Reading a nanobody's interface with UTP–glucose-1-phosphate uridylyltransferase

What are we trying to bind? The target is UTP–glucose-1-phosphate uridylyltransferase from Pseudomonadota, the enzyme that makes UDP-glucose from UTP and glucose-1-phosphate; the chain used here may be only one domain of it.

Target sequence: MIKQAIIPLAGLGTRLLPLTSVFAKELLPINGKPGLEYIIEECIEAGIKEIVFIISKKKLMIKKYFYNDKFYKDIIKKKNDPKIIKEYKKILKYKKMIKFVFQDKPLGTGDAVYKTKKFITDKYFLMLLPDDLIIKKNCSKSMIAVHNKFKASVMASMKVNKNDVSRWGIYNIRKKIDKNNFIINNVVEKPSIKTSPSNNAVIGRYILPKTIFSKLKSLKPGKSGEFHITDAIQALIEDDNQFIGHNFSGKYLDCGTMKGYIKSTLEISKQ

The binder is a nanobody, a single antibody domain that meets its target mainly through three loops, CDR1, CDR2 and CDR3. Residues are numbered sequentially along each chain shown.

Starting binder sequence: EVQLVESGGGVVQPGGSLRLSCVASRIIVRDNFMAWYRQTPGNQRDWLATITDDDRIGYADSVKGRFTVSRDNAKNTVYLQMNSLRPEDTALYYCRDISGDYWGQGTLVTVSS

Predicted starting complex, target first:
Amino acid sequence: MIKQAIIPLAGLGTRLLPLTSVFAKELLPINGKPGLEYIIEECIEAGIKEIVFIISKKKLMIKKYFYNDKFYKDIIKKKNDPKIIKEYKKILKYKKMIKFVFQDKPLGTGDAVYKTKKFITDKYFLMLLPDDLIIKKNCSKSMIAVHNKFKASVMASMKVNKNDVSRWGIYNIRKKIDKNNFIINNVVEKPSIKTSPSNNAVIGRYILPKTIFSKLKSLKPGKSGEFHITDAIQALIEDDNQFIGHNFSGKYLDCGTMKGYIKSTLEISKQ
Amino acid sequence: EVQLVESGGGVVQPGGSLRLSCVASRIIVRDNFMAWYRQTPGNQRDWLATITDDDRIGYADSVKGRFTVSRDNAKNTVYLQMNSLRPEDTALYYCRDISGDYWGQGTLVTVSS
């Protein structure tokens, strides 16, 4: 049973400048609700009970969003508006399940994950990247079902246009299991069209084993100096740990660019 | 403006020992991930060891058991103690602040009879 999730939130959102010079991109509204709240609701619907946010000091407004009780209490006392009361109750519900961990240096997703080690008690945990919204079907819920069936780690997969593979991490498929699931051999980052091992792109949803923390202890930096979660995943695969790529149902929305943000707003407004 | 200055290199016989120092300015070594690398001519810099801001330490297999990384926070200095040196350890040794991506200019170690 997977009850814990982590969300790396320390990124500065430079592709959304100038807005992200003063706003956390995860708090920018999509159809009147912050993008981050859609991700929290994906977790809740999937049965997650505890979420660890990894933030930096430059992203403290994310913590303030959930820890601003005096502001709400003062307004409710003066206005007594049922809509405001309902929204505050929702914020209190989220606050009870969220813990915060700091990553103040740009050391990569591997370091961000490692900083959650003391909070992760389950054998497996969920990781969600905040730039990736998936609507119409709950990707995390379907991945937990795949995990329960195969007793394995799971990573989200989306088929992309062959001409777009250079924009993505692309799965090298070891073996197909069934219609929607395959055994992962490795991931190739931004391959050329000629060398791409598949059209299956990595999407930011992961079910990871707690044992990944042992691989994150190696402290060997990647070529760029960052500590990448994909290196730790590859080390687990090389130790004969099974990772399943899951082609999820639902619609992927990229909230990491302004064009993607606008598209996301339009698509969600149609629901 | 950030400077990392390595010292302590030199010529040593096989089986000998050297202690390298890396003095930092404009960063605090205690607050950063600090590492040692080495480079032979015509090759990429090879990672040797990392010491983190919470005192975790990792080593490359090639030096594990022979090399020890440490730091002195009062002197803002990172050390690499190198024991049981081999001719294959001959290289230019670099200190790096991984967090800020800053490099020193290196100190040369020659292991030769």

Where does it sit? In the starting model, the nanobody faces a target loop around Lys105 and Leu107, a helix carrying Tyr114 and Lys115, and a second loop running from Leu219 to Phe227. The surface is mixed: greasy patches from Leu107, Leu219, Pro221 and Phe227, with positive lysines among them. Both the structures and the binding outcomes below are computer predictions, and none has been measured.

Each round changes the current lead, and a mutation is kept only if the prediction improves. Try to answer before reading on.

Q: We begin in CDR3, with the starting design as the current lead. Classify the p.Ser99Pro variant as affinity-enhancing, affinity-reducing or neutral toward the target.
A: Neutral, by prediction, so the lead stays as it is. Binder Ser99 is a small polar residue resting against target Lys105. Proline keeps that contact and adds Pro106 and Leu107. Why the extra contacts bring no predicted gain is not clear from the model.

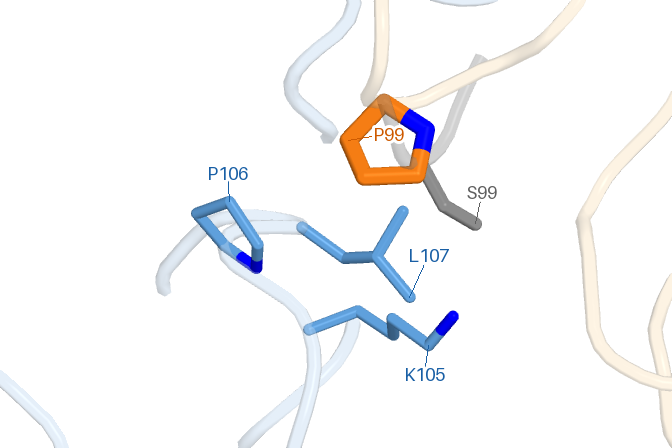
Close-up of p.Ser99Pro, with the old side chain in gray, the new one in orange and target residues Lys105, Pro106 and Leu107 in blue. In every panel, a dashed line is a polar contact in that particular model; the description keeps to bonds found in a majority of the models.

Q: Now CDR2. Does p.Arg56Asn reduce binding to the target?
A: Yes, the model expects a large loss, and the lead is unchanged. Binder Arg56 lies along target Tyr114 and Leu219, although its positive charge is also close to Lys115. One might expect relief from removing that charge, yet with asparagine the prediction no longer settles on a reliable binding arrangement. Asparagine is much shorter, so lost reach across this surface is a plausible reason.

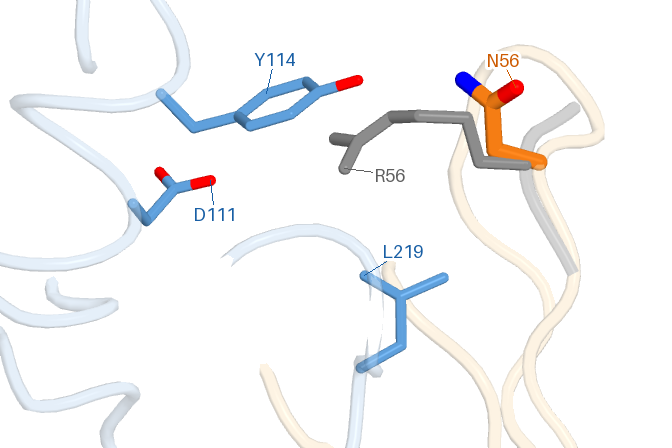
Close-up of p.Arg56Asn, with the variant laid onto the earlier design's pose, near target Asp111, Tyr114 and Leu219.

Q: Turn to CDR1. Is the binding of the nanobody to the target lower or higher after p.Phe33Tyr?
A: Higher, according to the prediction, and tyrosine is carried forward into a new lead. Binder Phe33 sits against target Leu107 and Phe227. Tyr33 keeps both neighbors, also touches Asp111, and forms hydrogen bonds to Asp111 and Lys115. The likely benefit is that tyrosine stays aromatic while adding a polar hydroxyl group where polar partners are available.

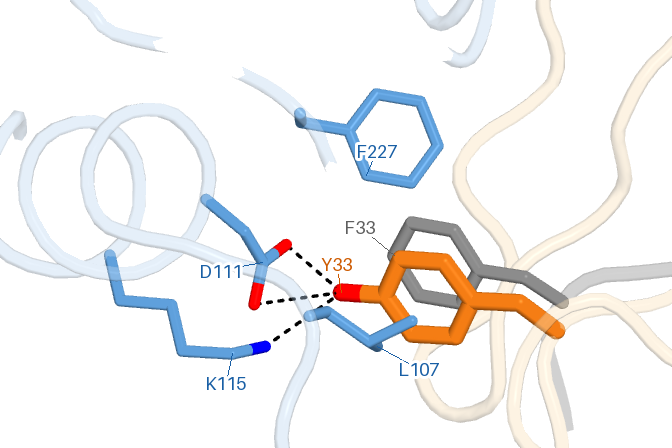
Close-up of p.Phe33Tyr beside target Leu107, Asp111, Lys115 and Phe227.

Q: The same position again, now starting from tyrosine. Classify the p.Tyr33Lys variant as affinity-enhancing, affinity-reducing or neutral.
A: Affinity-reducing, and strongly so in the prediction; the lead keeps Tyr33. That tyrosine had been touching target Leu107, Asp111 and Phe227 and hydrogen bonding to Asp111 and Lys115. With lysine, no dependable complex is predicted. Lysine could in principle suit Asp111, but it gives up the aromatic ring beside Leu107 and Phe227, which probably matters more.

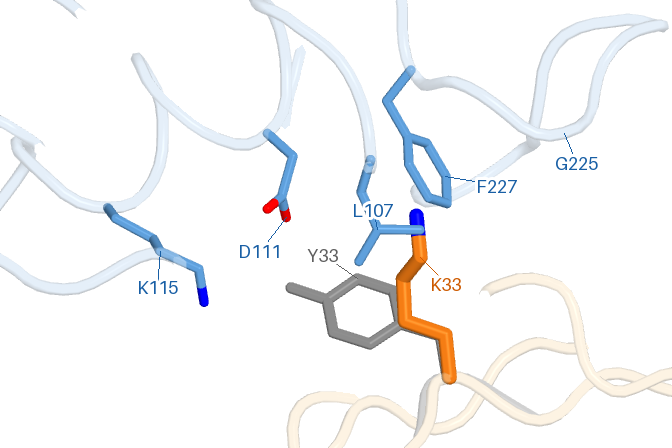
Close-up of p.Tyr33Lys, with the variant laid onto the earlier design's pose, near target Leu107, Asp111, Lys115, Gly225 and Phe227.

Q: Back to CDR3. Does p.Ile98Lys reduce binding to the target?
A: Yes, it is predicted to reduce it greatly, and the lead stands. Binder Ile98 nestles among target Pro221, Gly225 and Phe227. Once lysine replaces it, the model loses any trustworthy placement. A charged side chain is probably a poor match for these largely nonpolar surroundings.

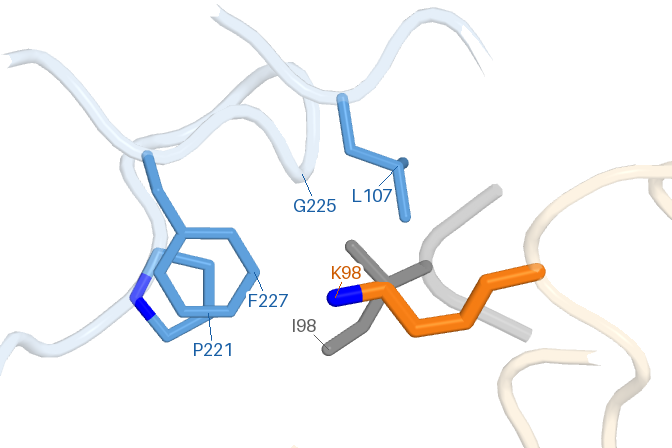
Close-up of p.Ile98Lys around target Leu107, Pro221, Gly225 and Phe227.

Q: What about a residue with almost no side chain? Is binding lower or higher after p.Gly58Arg, in CDR2?
A: Lower, by a large predicted margin, so Gly58 remains in the lead. This binder glycine only grazes target Ser218 and Leu219. Arginine leaves the prediction without a convincing interface. Its bulk is the likely problem, since a long side chain must now fit where there was practically none.

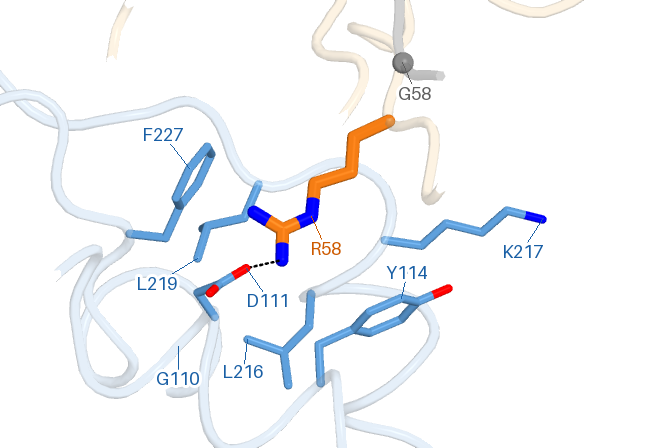
Close-up of p.Gly58Arg near target Gly110, Asp111, Tyr114, Leu216, Lys217, Leu219 and Phe227.

Q: Target Lys105 is positive, so consider an acid facing it. Classify the p.Ser99Asp variant as affinity-enhancing, affinity-reducing or neutral.
A: Affinity-reducing, with a large predicted drop, and Ser99 stays in the lead. Ser99 touches Lys105; Asp99 still does and adds a salt bridge to it. The backbone of binder Asp31 also gains a hydrogen bond to Lys105. On paper this looks stronger, and the contacts do not explain the result. An attractive new pairing is no guarantee of a better predicted interface.

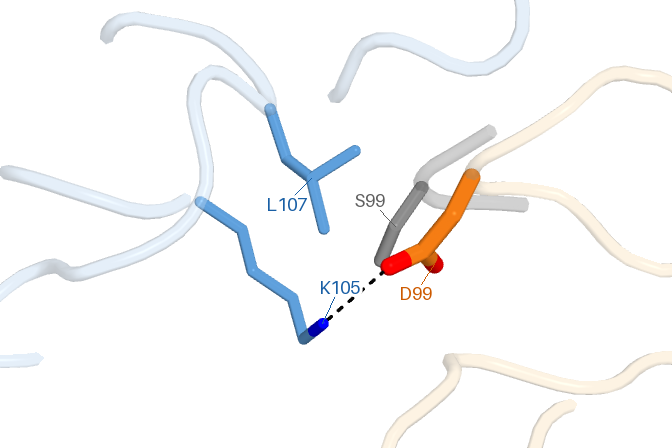
Close-up of p.Ser99Asp, with target Lys105 and Leu107.

Q: Two mutations arrive together, one in CDR1 and one in CDR2. Does p.Asp31Lys/p.Thr50Ile reduce binding to the target?
A: Yes, the prediction is plainly worse, and neither mutation is kept. Binder Asp31 lies at the edge of the interface near target Lys105, and Lys31 holds no steady contact. Thr50 touches Leu219 and hydrogen bonds to its backbone; Ile50 loses that bond, though it touches Leu219 and Phe227. Elsewhere, binder Ile98 loses Phe227. The swapped charge near Lys105 and the lost hydrogen bond could each contribute, but this round cannot separate them.

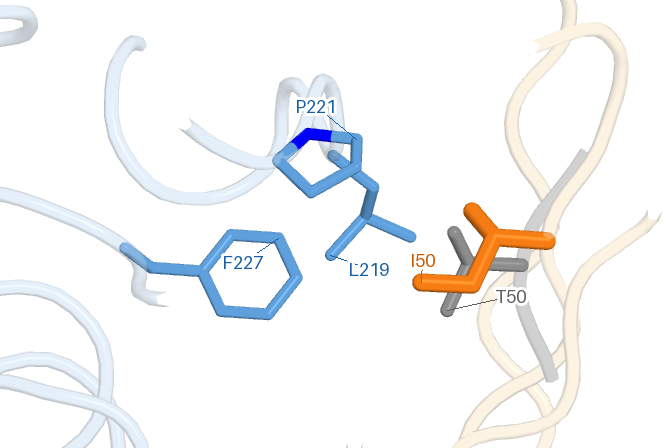
Close-up of the p.Thr50Ile part of the pair, with target Leu219, Pro221 and Phe227.

Q: Return to position 98 with a subtler change. Is binding lower or higher after p.Ile98Leu?
A: Higher, the model predicts, and Leu98 joins Tyr33 in the new lead. Isoleucine and leucine are nonpolar and similar in size, and both touch target Pro221, Gly225 and Phe227. The visible difference is elsewhere: binder Arg96 now hydrogen bonds to the backbone of target Ser224. That added bond may account for some of the gain.

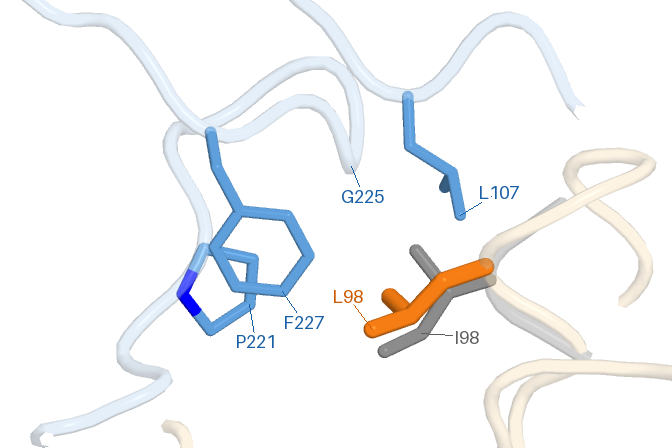
Close-up of p.Ile98Leu among target Leu107, Pro221, Gly225 and Phe227.

Q: Proline at position 99 comes back, this time with a partner in CDR2. Classify the p.Ile57Val/p.Ser99Pro variant as affinity-enhancing, affinity-reducing or neutral.
A: Affinity-enhancing, by prediction, so Val57 and Pro99 are both carried forward. Binder position 57 has only a faint contact with target Leu219 before and after. Ser99 had touched Lys105, whereas Pro99 meets Pro106, Gly225 and Glu226. Arg56 gives up its contact with Leu219. Proline's broader nonpolar surface may help, but it was neutral alone in the starting design, and the credit cannot be divided between the two mutations.

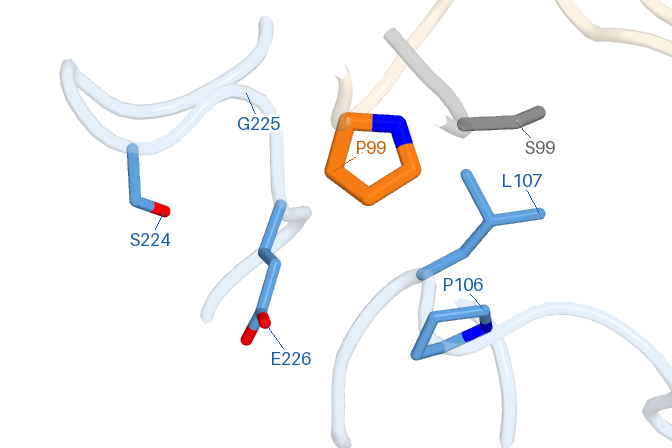
Close-up of the p.Ser99Pro part of the pair, with the old binder laid onto the new pose, near target Pro106, Leu107, Ser224, Gly225 and Glu226.

Q: Stay in CDR3. Does p.Arg96Ser/p.Pro99Phe reduce binding to the target?
A: Yes, a large loss is predicted, and the lead keeps Arg96 and Pro99. Arg96 hydrogen bonds to the backbone of target Ser224, while Pro99 touches Pro106, Gly225 and Glu226. With both replaced, no reliable arrangement emerges. Serine is too short to copy arginine's reach and phenylalanine is far bulkier than proline, so either change could be responsible.

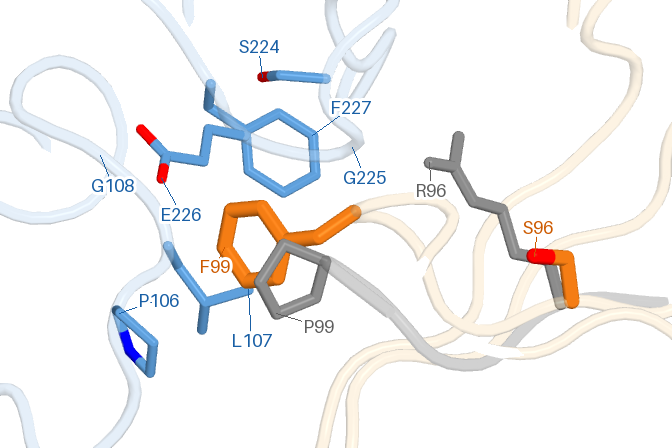
Close-up of p.Arg96Ser/p.Pro99Phe, with the variant laid onto the earlier design's pose, near target Pro106, Leu107, Gly108, Ser224, Gly225, Glu226 and Phe227.

Q: Here is another acid for Lys105, paired with a swap that preserves charge. Is binding lower or higher after p.Asn32Asp/p.Arg96Lys?
A: Much lower in the prediction, and the lead is untouched. In CDR1, binder Asn32 hydrogen bonds to target Lys105; Asp32 replaces this with a salt bridge. In CDR3, Lys96 loses Arg96's bond to the Ser224 backbone and finds no lasting contact. That loss may weigh more than the new salt bridge, though the pair was never split.

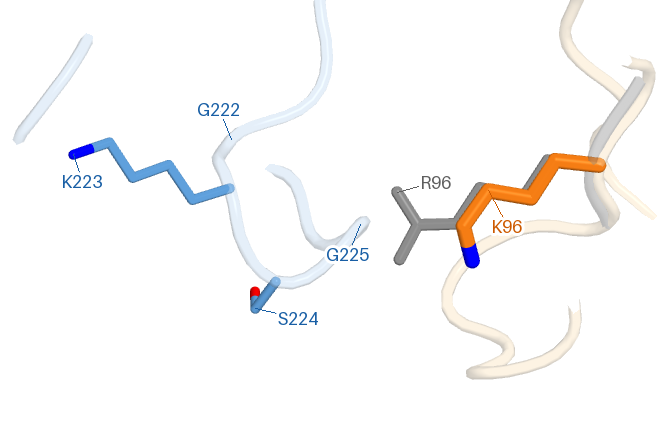
Close-up of the p.Arg96Lys part of the pair, with target Gly222, Lys223, Ser224 and Gly225.

Q: Position 31 is now changed by itself. Classify the p.Asp31Gln variant as affinity-enhancing, affinity-reducing or neutral.
A: Affinity-reducing, a plain predicted loss, so Asp31 stays. Both aspartate and glutamine make only marginal contact with target Lys105, and binder Arg56 even regains Leu219. The contacts therefore do not account for the result. One possibility is that a negative charge near Lys105 helps without close contact.

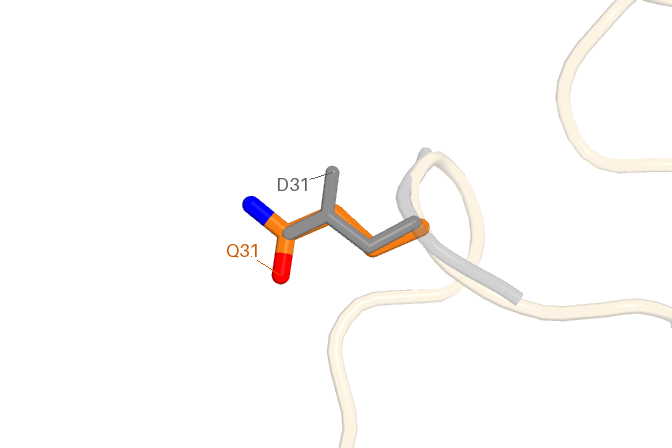
Close-up of p.Asp31Gln, where no target residue is close enough to be drawn.

Q: Asparagine at position 56 gets another hearing, in a lead that has since changed. Does p.Arg56Asn reduce binding to the target?
A: Yes, again by a large predicted margin, and Arg56 is retained. This time there is an interface to inspect. Arg56 lies against target Tyr114 near Lys115; Asn56 hydrogen bonds to Tyr114 and touches Lys217. Other binder residues gain contacts too: Asp53 forms a salt bridge with Lys115, Arg96 bonds to the Lys223 backbone, and Pro99 touches Lys105. But Trp47 and Thr50 lose their contacts with Leu219, including Thr50's backbone hydrogen bond. Losing that shared grip on Leu219 probably outweighs the gains.

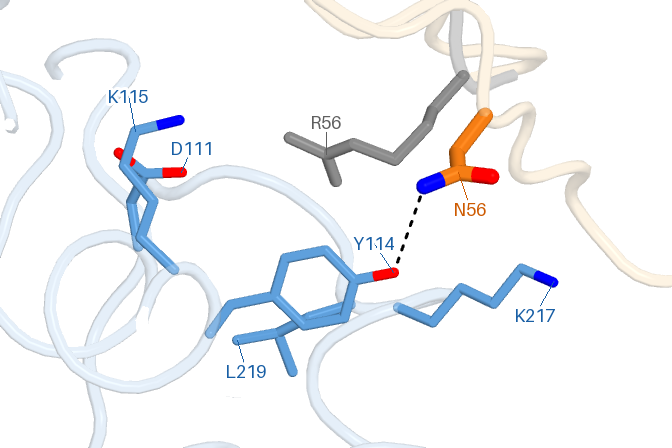
Close-up of p.Arg56Asn near target Asp111, Tyr114, Lys115, Lys217 and Leu219.

The rounds end here, and the current lead is the overall best. It differs from the starting design by p.Phe33Tyr/p.Ile57Val/p.Ile98Leu/p.Ser99Pro and is predicted to bind far better.

Final binder sequence: EVQLVESGGGVVQPGGSLRLSCVASRIIVRDNYMAWYRQTPGNQRDWLATITDDDRVGYADSVKGRFTVSRDNAKNTVYLQMNSLRPEDTALYYCRDLPGDYWGQGTLVTVSS

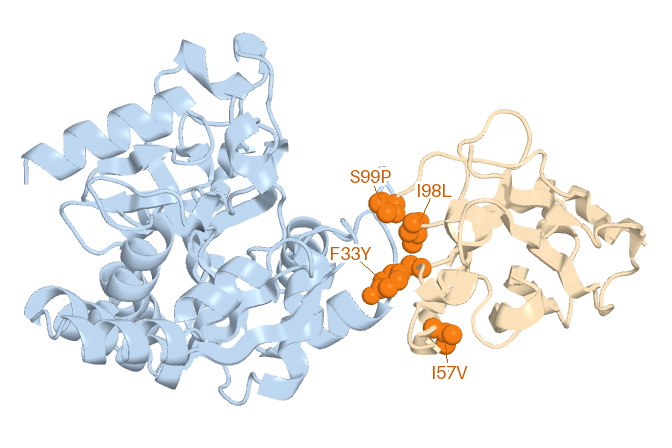
The whole final complex, with the target in pale blue, the binder in pale orange and the side chains that differ from the start as orange spheres.

So what does this target want from a binder? The predictions favor an aromatic residue with a hydroxyl at position 33, set between greasy Leu107 and Phe227 and polar Asp111 and Lys115. They favor a nonpolar side chain at 98, leucine over isoleucine, and never lysine, against Pro221, Gly225 and Phe227. They favor arginine at 56, since asparagine fails in two different leads, and Trp47 and Thr50 appear to help by holding Leu219. Arg96 looks valuable for reaching the Ser224 backbone, although its replacements were only tried alongside other mutations. Proline at 99 is acceptable and may help, but its share of the gain is unsettled, as is that of Val57.

What should be avoided? Bulk at Gly58, and loss of the negative charge at Asp31. Be wary, too, of adding acids just to pair with Lys105: aspartate at 99 is predicted to hurt, and aspartate at 32 does not rescue the pair it came in. The broad lesson is to judge a mutation by the whole predicted interface, not by the single new contact that looks appealing.